Side-chain variants of a minibinder against Protein Smg homolog

A helical methionine, ringed by aromatic side chains of the binder, lay at the centre of the modelled site on Protein Smg homolog from Neisseria meningitidis serogroup B. The binder was a 63-residue miniprotein that met this site with two helices. All structures and effects on binding described here were computed, and none was measured experimentally.

Target sequence: MTEVIAYLIEHFQDFDTCPPPEDLGMLLEEAGFDTMEIGNTLMMMEVLLNSSEFSAEPADSGALRVYSKEETDNLPQEVMGLMQYLIEEKAVSCEQREIIIHALMHIPGDEITVDTAKVLTLLLLWANKSELPVLVGDELMSALLLDNKPTMN

Starting binder sequence: GLEEELERLKRLFLWFKNFFLKILRKNKNAENAEEIARKVKKLMKFASKYFTRQIEEVEKLLQ

Predicted starting complex, target first:
């Protein structure tokens, strides 16, 4: 999953320069990536972008960070910790945080990990043209990308 | 609009379904074909549940 994401970030400046999913899947197959990783990554992109579309900018960004029972039942504590870290570092806005959480809640529960949450974060920042170097900083961006190796713990 | 979003969801669901079926077909004789099939079926189930839900929600909004 992260190998495909790193490729996308390196070869496309943002989501608008990326081909449609059908063409992107073919491109990634020709580049030699694992086909299951391709399929999983394209699904993550769809879930994330659809979550952006339905989350709507005004409603989800309350100042309070209260997780629902459903969220606490499905989100590992380390994922919630990552979300808090990203907010504290100002790497994501509250609106972006809510989009990431909404997307995570659509993923099968055994796939909700810190690595998946990092992937969704990178995809969102990349998709929004959020000036990744400006918002995240070079050091934080490197840490997110280089942490395709196992865990922050 | 919503009608365009509905058409996009239906087209993309079909694309994913065909993509996953292609993986099954290409790996039918692989050494780890059973493991691949299990993982692909999990992804197909995820995609089916996701797209069916999204399509139903958009159809509801169109009414």
């Amino acid at each position: 999953m992260t190998e495909v994401i790193a490729y996308l970030i390196e070869h496309f400046q943002d989501f608008d320069t990326c081909p449609p999913p059908e063409d992107l899947g073919m491109l990634l197959e020709e580049a030699g990536f694992d086909t299951m990783e391709i399929g999983n990554t394209l699904m993550m992109m769809e879930v994330l972008l659809n979550s952006s579309e339905f989350s709507a900018e005004p409603a989800d960004s309350g100042a309070l960070r209260v997780y629902s029972k459903e969220e606490t039942d499905n989100l590992p504590q380390e994922v919630m910790g990552l979300m808090q870290y990203l907010i504290e570092e100002k790497a994501v806005s509250c609106e972006q945080r809510e989009i990431i959480i909404h997307a995570l809640m659509h993923i099968p529960g055994d796939e909700i990990t810190v690595d998946t949450a990092k992937v969704l974060t990178l995809l969102l920042l990349w998709a929004n043209k959020s000036e990744l170097p400006v918002l995240v900083g070079d050091e934080l961006m490197s840490a997110l990308l280089l942490d395709n190796k196992p865990t922050m713990n | 609009g919503l009608e365009e979003e509905l058409e996009r969801l239906k087209r993309l669901f079909l694309w994913f379904k065909n993509f996953f079926l292609k993986i099954l077909r290409k790996n039918k004789n692989a050494e780890n074909a059973e493991e691949i099939a299990r993982k692909v079926k999990k992804l197909m189930k995820f995609a089916s549940k996701y797209f069916t839900r999204q399509i139903e929600e958009v159809e509801k909004l169109l009414q």

The methionine was target M43, and its neighbours were binder F16 on helix 1 and F46, A47, Y50 and F51 on helix 2. Binder W15 and F19 covered adjoining target surface, while arginines and lysines paired with target E22, E29, E46, D110 and E111. Each candidate was made from, and compared with, the best design up to that point, called the baseline.

L9→Y + F16→L merited a look because it greatly impaired predicted binding. On helix 1, binder L9 had only grazed target E46, whereas F16 had rested against target L42 and M43. The candidate could not be placed reliably on the target. Loss of the aromatic ring was a plausible cause, but the two mutations were not separated.

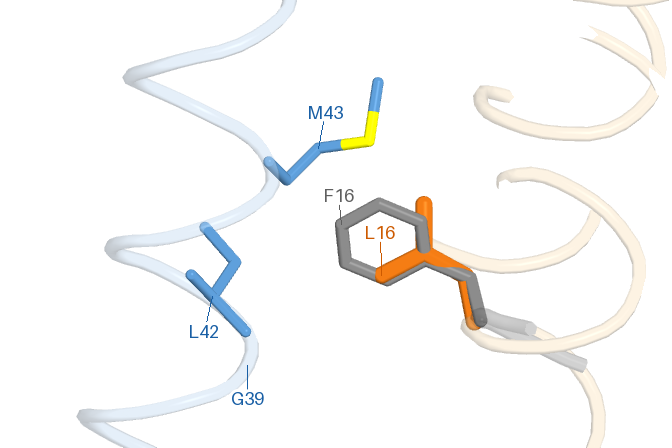
Binder F16→L beside target G39, L42 and M43, with the old side chain in gray, the new one in orange and target residues in blue. Throughout, dashed lines are the polar contacts of just the one model drawn; the discussion ignores those that don't recur across predictions.

With F16→Y, binding was expected to fall far below the baseline. The mutation added only a hydroxyl to the ring that had lain against target L42 and M43, yet no dependable bound arrangement emerged. This suggested that the site had little tolerance for extra length or a buried polar group.

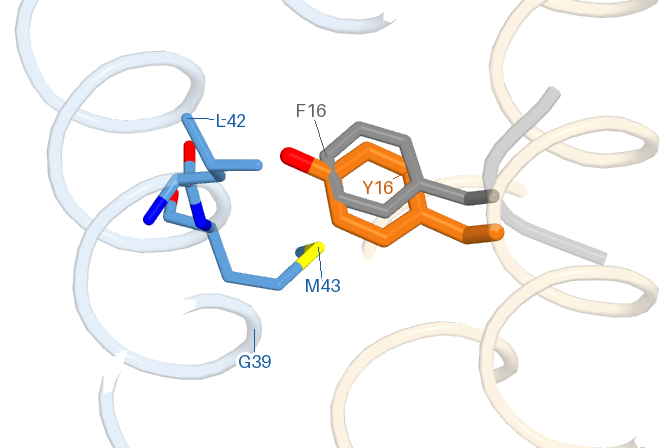
Binder F16→Y with target G39, L42 and M43.

For I23→Y + K39→R, predicted binding deteriorated sharply. Binder I23 on helix 1 had contacted target T35 and M36, and binder K39 had reached the same methionine from helix 2. Both replacements were larger and may have crowded this end of the site, although the modelled complex was too uncertain to show their contacts.

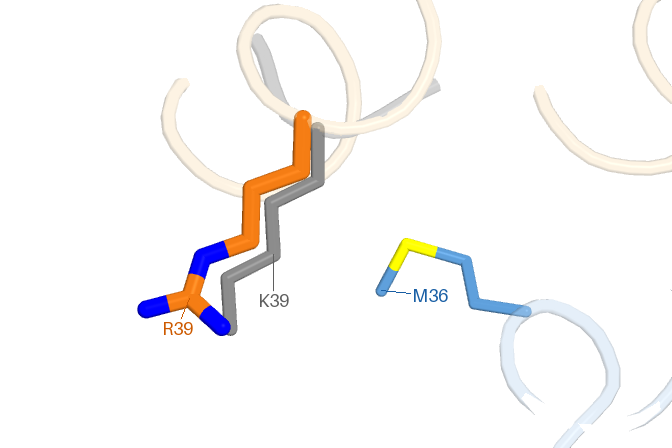
Binder K39→R near target M36, with the variant laid onto the earlier design's pose.

The computed effect of E5→Y on binding was a reduction. Binder E5, early in helix 1, had sat near the like-charged target E53, and the tyrosine merely brushed target N50. Elsewhere, binder W15 lost contact with target G25, and binder Q54 lost its hydrogen bond to target N50. Removing a repulsion was apparently not enough when the bulky replacement found no good partner.

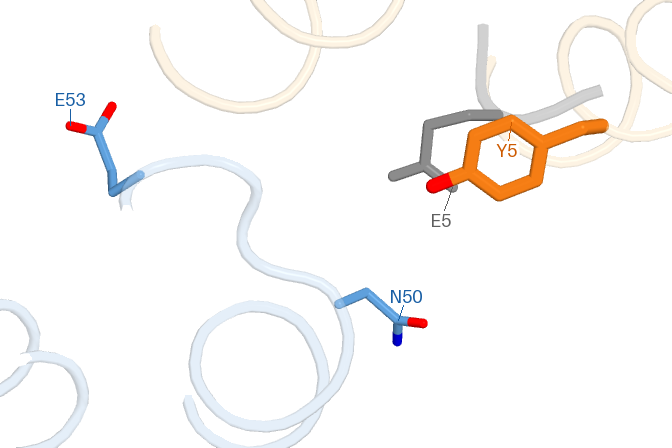
Binder E5→Y with target N50 and E53.

I23→A + L43→Q merited attention because it improved predicted binding. Binder A23 kept the contact with target T35 but gave up target M36, while Q43 on helix 2 lay against target M36 and N40 as the leucine had. Binder F20 gained contacts with target M36 and M43, although binder K39 eased away from target M36 and binder F46 from target V47. The small alanine may have let helix 1 settle closer, and the glutamine amide may have suited the target's asparagine, but neither could be credited alone. Both mutations were carried forward.

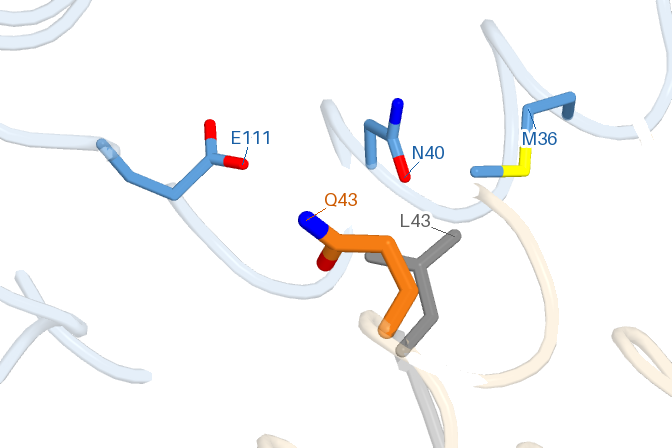
Binder L43→Q with target M36, N40 and E111.

Once R8→L + F19→Y was introduced, binding was expected to drop steeply from the new baseline. Binder R8 had formed a salt bridge with target E46, and binder F19 had fitted among target E29, T35, I38 and G39. The candidate removed a charge pair and added a hydroxyl to a closely surrounded ring. It had no trustworthy placement, and either change could have been responsible.

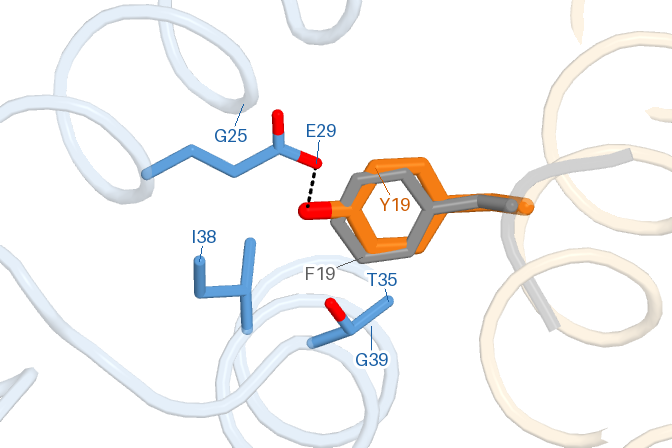
Binder F19→Y with target G25, E29, T35, I38 and G39.

For F51→I, modelled binding deteriorated. The phenylalanine on helix 2 had spanned target M43 and E46, but isoleucine reached only the methionine. Binder F20 also lost its contacts with target M36 and M43. The shorter, branched side chain probably covered less of the central patch and may have given less support to the binder's nearby rings.

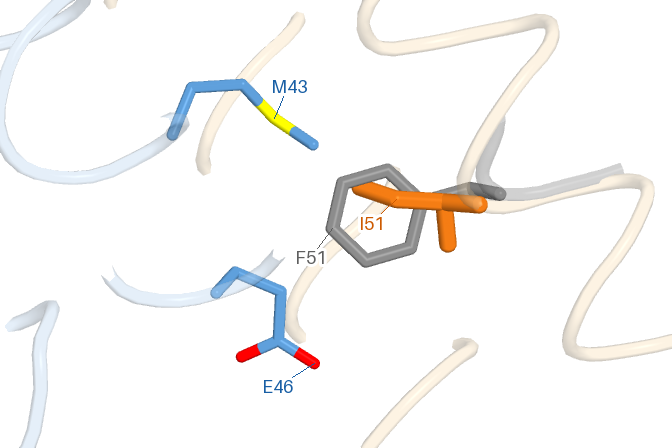
Binder F51→I with target M43 and E46.

The predicted effect of Y50→I + Q54→L was roughly neutral. Binder Y50 had lain against target M43 and V47 and hydrogen-bonded to target N50, whereas isoleucine only skimmed target M44, V47, H106 and P108. A turn further along helix 2, L54 settled against target N50 and H106, where glutamine had scarcely reached the former. Other contacts shifted too: binder L2 met target F54, and binder R11 lost its salt bridge to target E22. Gains and losses appeared to cancel, and the baseline was retained.

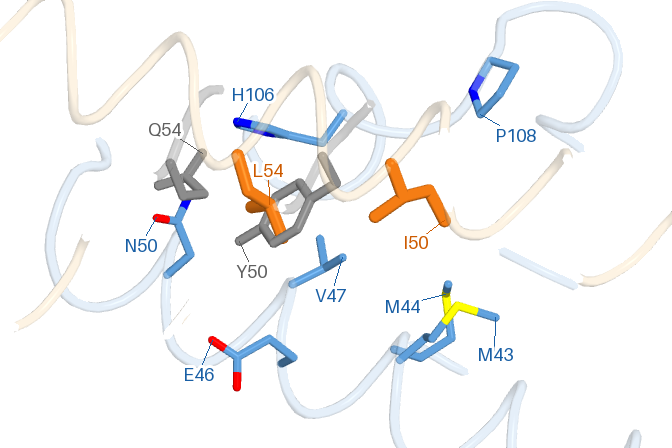
Binder Y50→I + Q54→L with target M43, V47, N50, H106 and neighbouring residues.

L12→K was of interest because it impaired predicted binding. The leucine on helix 1 had touched target P21 and E46. Lysine formed a salt bridge with that glutamate but left the proline, and binder R11 lost its pairing with target E22. A new charge pair, with an acid already served by binder R8, seemed a poor exchange for these contacts.

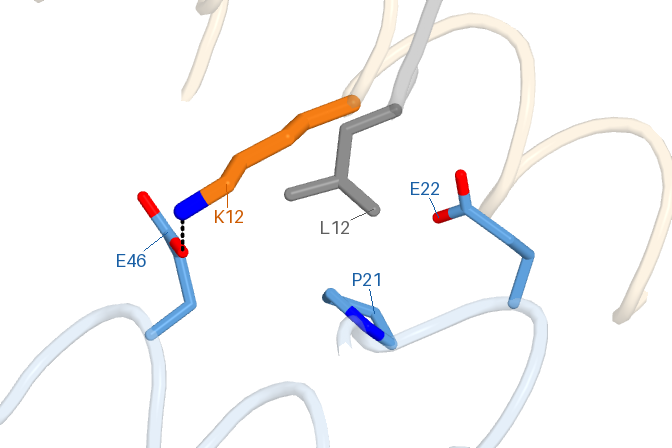
Binder L12→K with target P21, E22 and E46.

With W15→K + Q43→T, a large decrease in binding was expected. Binder W15 had spread over target E22, G25 and L42, and binder Q43 had contacted target M36 and N40. No reliable complex was obtained. A helical glycine leaves a shallow hollow that a flat indole can cover better than a lysine, which could explain the loss, though the shorter threonine may also have contributed.

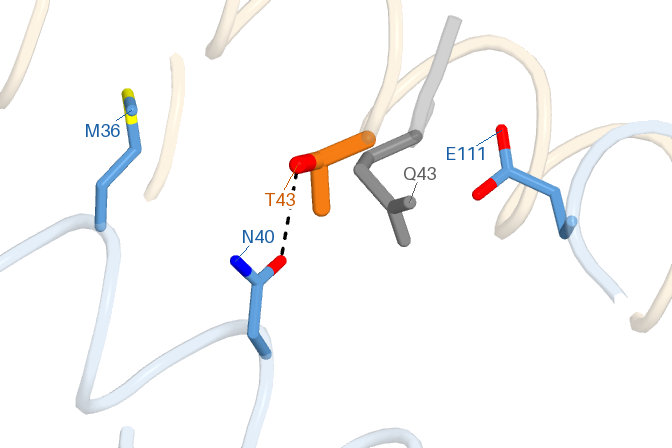
Binder Q43→T with target M36, N40 and E111.

For E5→K, predicted binding improved. In this baseline the glutamate had no persistent target contact, whereas lysine formed a salt bridge with target E53. Together with the earlier tyrosine result, this suggested that the position benefited from a complementary charge more than from simple removal of the acid. K5 joined A23 and Q43 in the baseline.

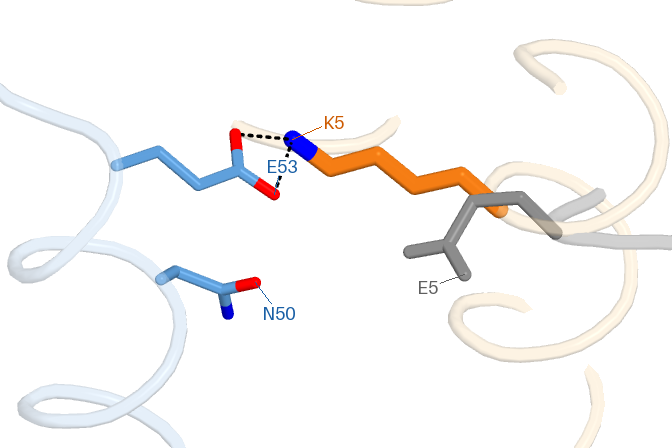
Binder E5→K with target N50 and E53.

The computed effect of F16→Y + F46→V was a large reduction in binding. Binder Y16 stayed against target L42 and M43 and hydrogen-bonded to their backbone. On helix 2, F46 had bridged target M43 and M44 and the target loop residues I107 and P108, while valine reached only target P108 and E111. Binder F20 also lost target M43. Tyrosine alone had already fared poorly on an earlier baseline, so the valine's share was uncertain, and the added hydrogen bonding did not rescue the pair.

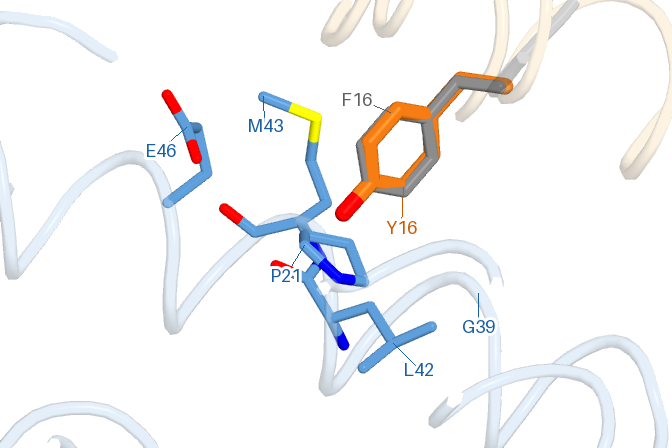
Binder F16→Y with target P21, G39, L42, M43 and E46.

F19→A deserved a look because it severely impaired predicted binding. The ring had occupied the space bounded by target E29, T35, I38 and G39, which a methyl group could hardly fill. Without it, the binder had no well-defined position on the target. As the only mutation in this candidate, it pointed to F19 as an anchor of helix 1.

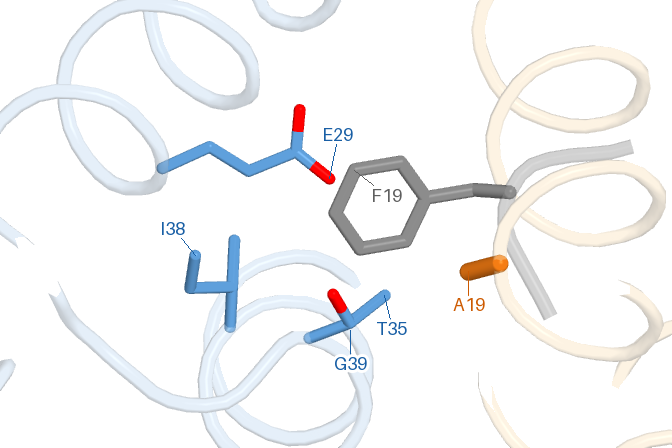
Binder F19→A with target E29, T35, I38 and G39.

Once R11→H + L12→K was made, binding was expected to decrease. Binder R11 had formed a salt bridge with target E22, which the shorter, mostly neutral histidine hardly reached. Lysine at binder position 12 again left target P21 and paired with target E46, and this time binder R8 lost its own bridge to that acid. The lysine thus seemed to displace existing interactions in both candidates that carried it.

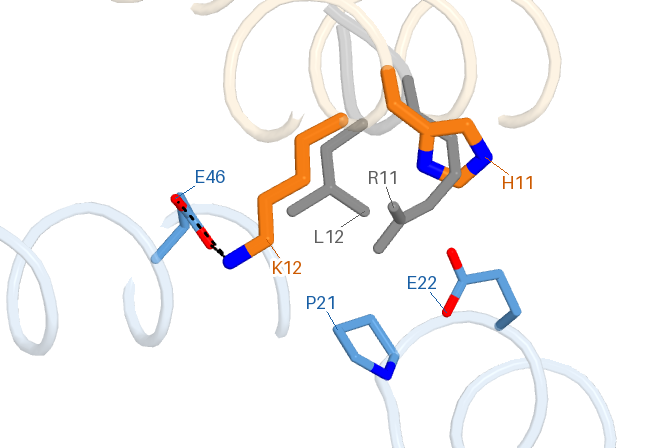
Binder R11→H + L12→K with target P21, E22 and E46.

For F20→V + F51→Y, modelled binding deteriorated greatly. Binder F20 had stretched across target M36, G39 and M43, and valine retained only the first of these. Binder Y51 kept the contacts that phenylalanine had made with target M43 and E46. The visible loss therefore lay at binder position 20, although a cost from the new hydroxyl could not be excluded.

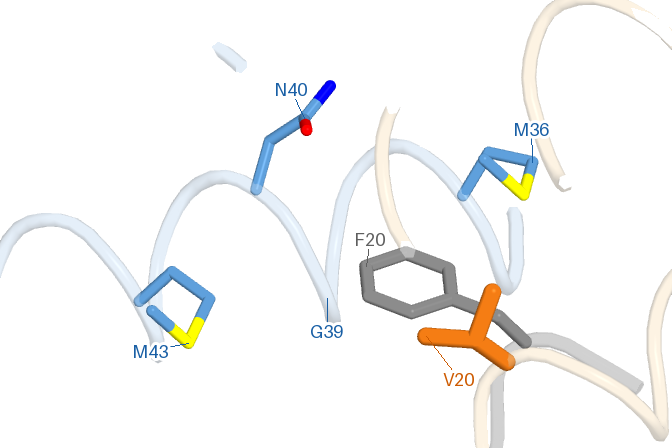
Binder F20→V with target M36, G39, N40 and M43.

The predicted effect of K39→E, judged against the baseline, was about neutral. The lysine on helix 2 had made glancing contact with target M36, and glutamate lay more fully against it. Neither formed a salt bridge with the target, which probably explained why reversing the charge mattered so little. The mutation was not kept.

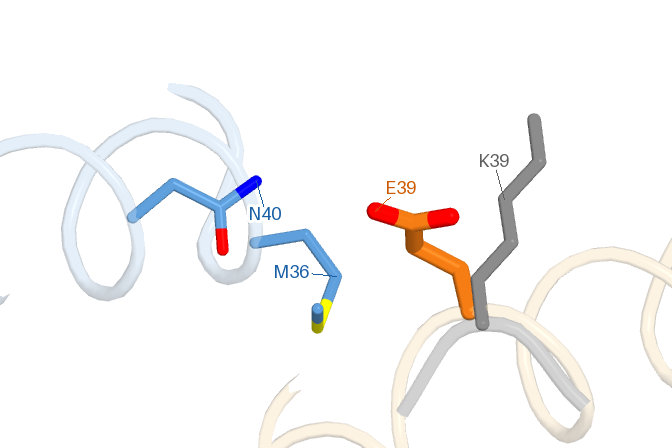
Binder K39→E with target M36 and N40.

F13→K + R53→L was of interest because it improved predicted binding. Binder position 13 on helix 1 had no lasting target contact with either side chain, and leucine on helix 2 gave up the contact that R53 had made with target H106. Binder A23 replaced F20 as a partner of target M36. These contacts did not explain the gain. Both mutations entered the baseline.

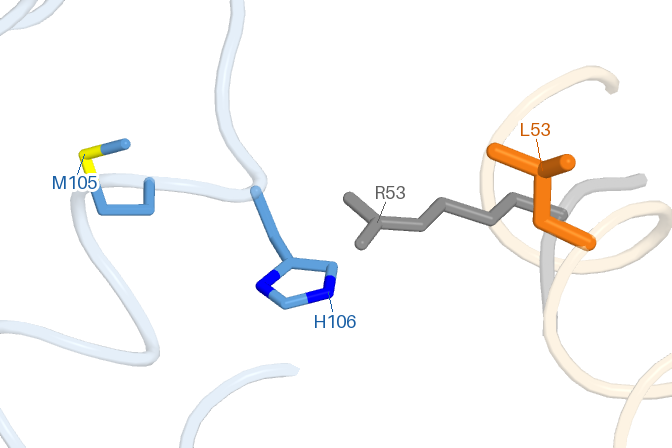
Binder R53→L with target M105 and H106.

With F16→W + A23→H, binding was expected to fall below the baseline. Tryptophan kept the contacts with target L42 and M43, reached target P21 and hydrogen-bonded to the backbone of target G39. Histidine touched target T35 and M36, as alanine had. However, binder F20 shifted from target M43 to M36, and binder K26 lost its salt bridge to target E29 and its hydrogen bond to target T35. The larger side chains may have made room for themselves at their neighbours' expense.

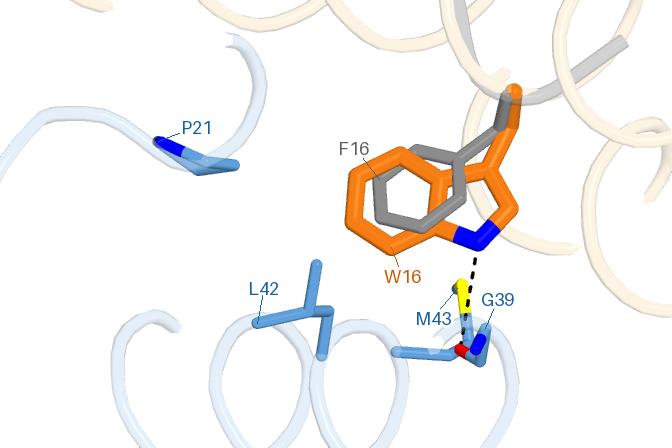
Binder F16→W with target P21, G39, L42 and M43.

For L24→I + Q43→N, predicted binding deteriorated. Binder position 24 on helix 1 made no consistent target contact before or after. Binder Q43 had both hydrogen-bonded to target N40 and rested against it, whereas asparagine kept only the hydrogen bond. Binder W15 also lost target G25, while binder L12 gained target E46. The shorter amide may have fitted less closely, or the branched isoleucine may have disturbed its helix.

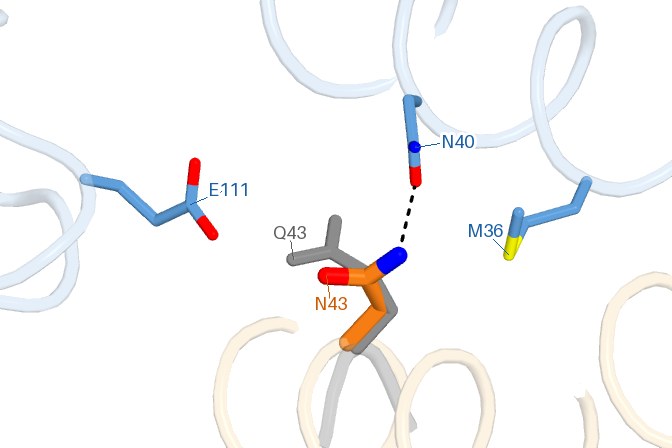
Binder Q43→N with target M36, N40 and E111.

The best design overall carried E5→K + F13→K + I23→A + L43→Q + R53→L. It ranked far above the start in predicted binding, and its interface was modelled with confidence.

Final binder sequence: GLEEKLERLKRLKLWFKNFFLKALRKNKNAENAEEIARKVKKQMKFASKYFTLQIEEVEKLLQ

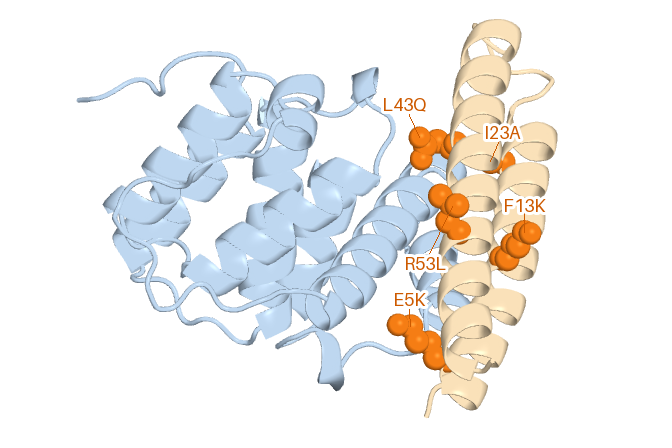
The whole final complex, with the target in pale blue, the binder in pale orange and side chains that differ from the start as orange spheres.

Taken together, the predictions favored an aromatic core over target G39, L42 and M43 and the adjoining surface. Single mutations supported phenylalanine at binder positions 16, 19 and 51. Binder W15, F20 and F46 also appeared to carry the interface, although they were changed only in paired mutations. Beside this core, the preferred design had leucine at binder position 12 against target P21, a small residue at position 23 against target T35 and M36, and glutamine at position 43 reaching target N40. At the acidic rim it placed positive side chains, pairing binder K5 with target E53, R8 with target E46, R11 with target E22, K22 and K26 with target E29, and K42 with target D110 and E111.

The predictions tolerated a charge reversal at binder position 39 and a joint change to aliphatic residues at positions 50 and 54. They disfavored candidates that shrank the core rings, placed tyrosine or tryptophan at position 16, or put tyrosine at position 5 or lysine at position 12. A new salt bridge was favored where it used a free position at the rim, while polar contacts gained at the cost of existing packing were not.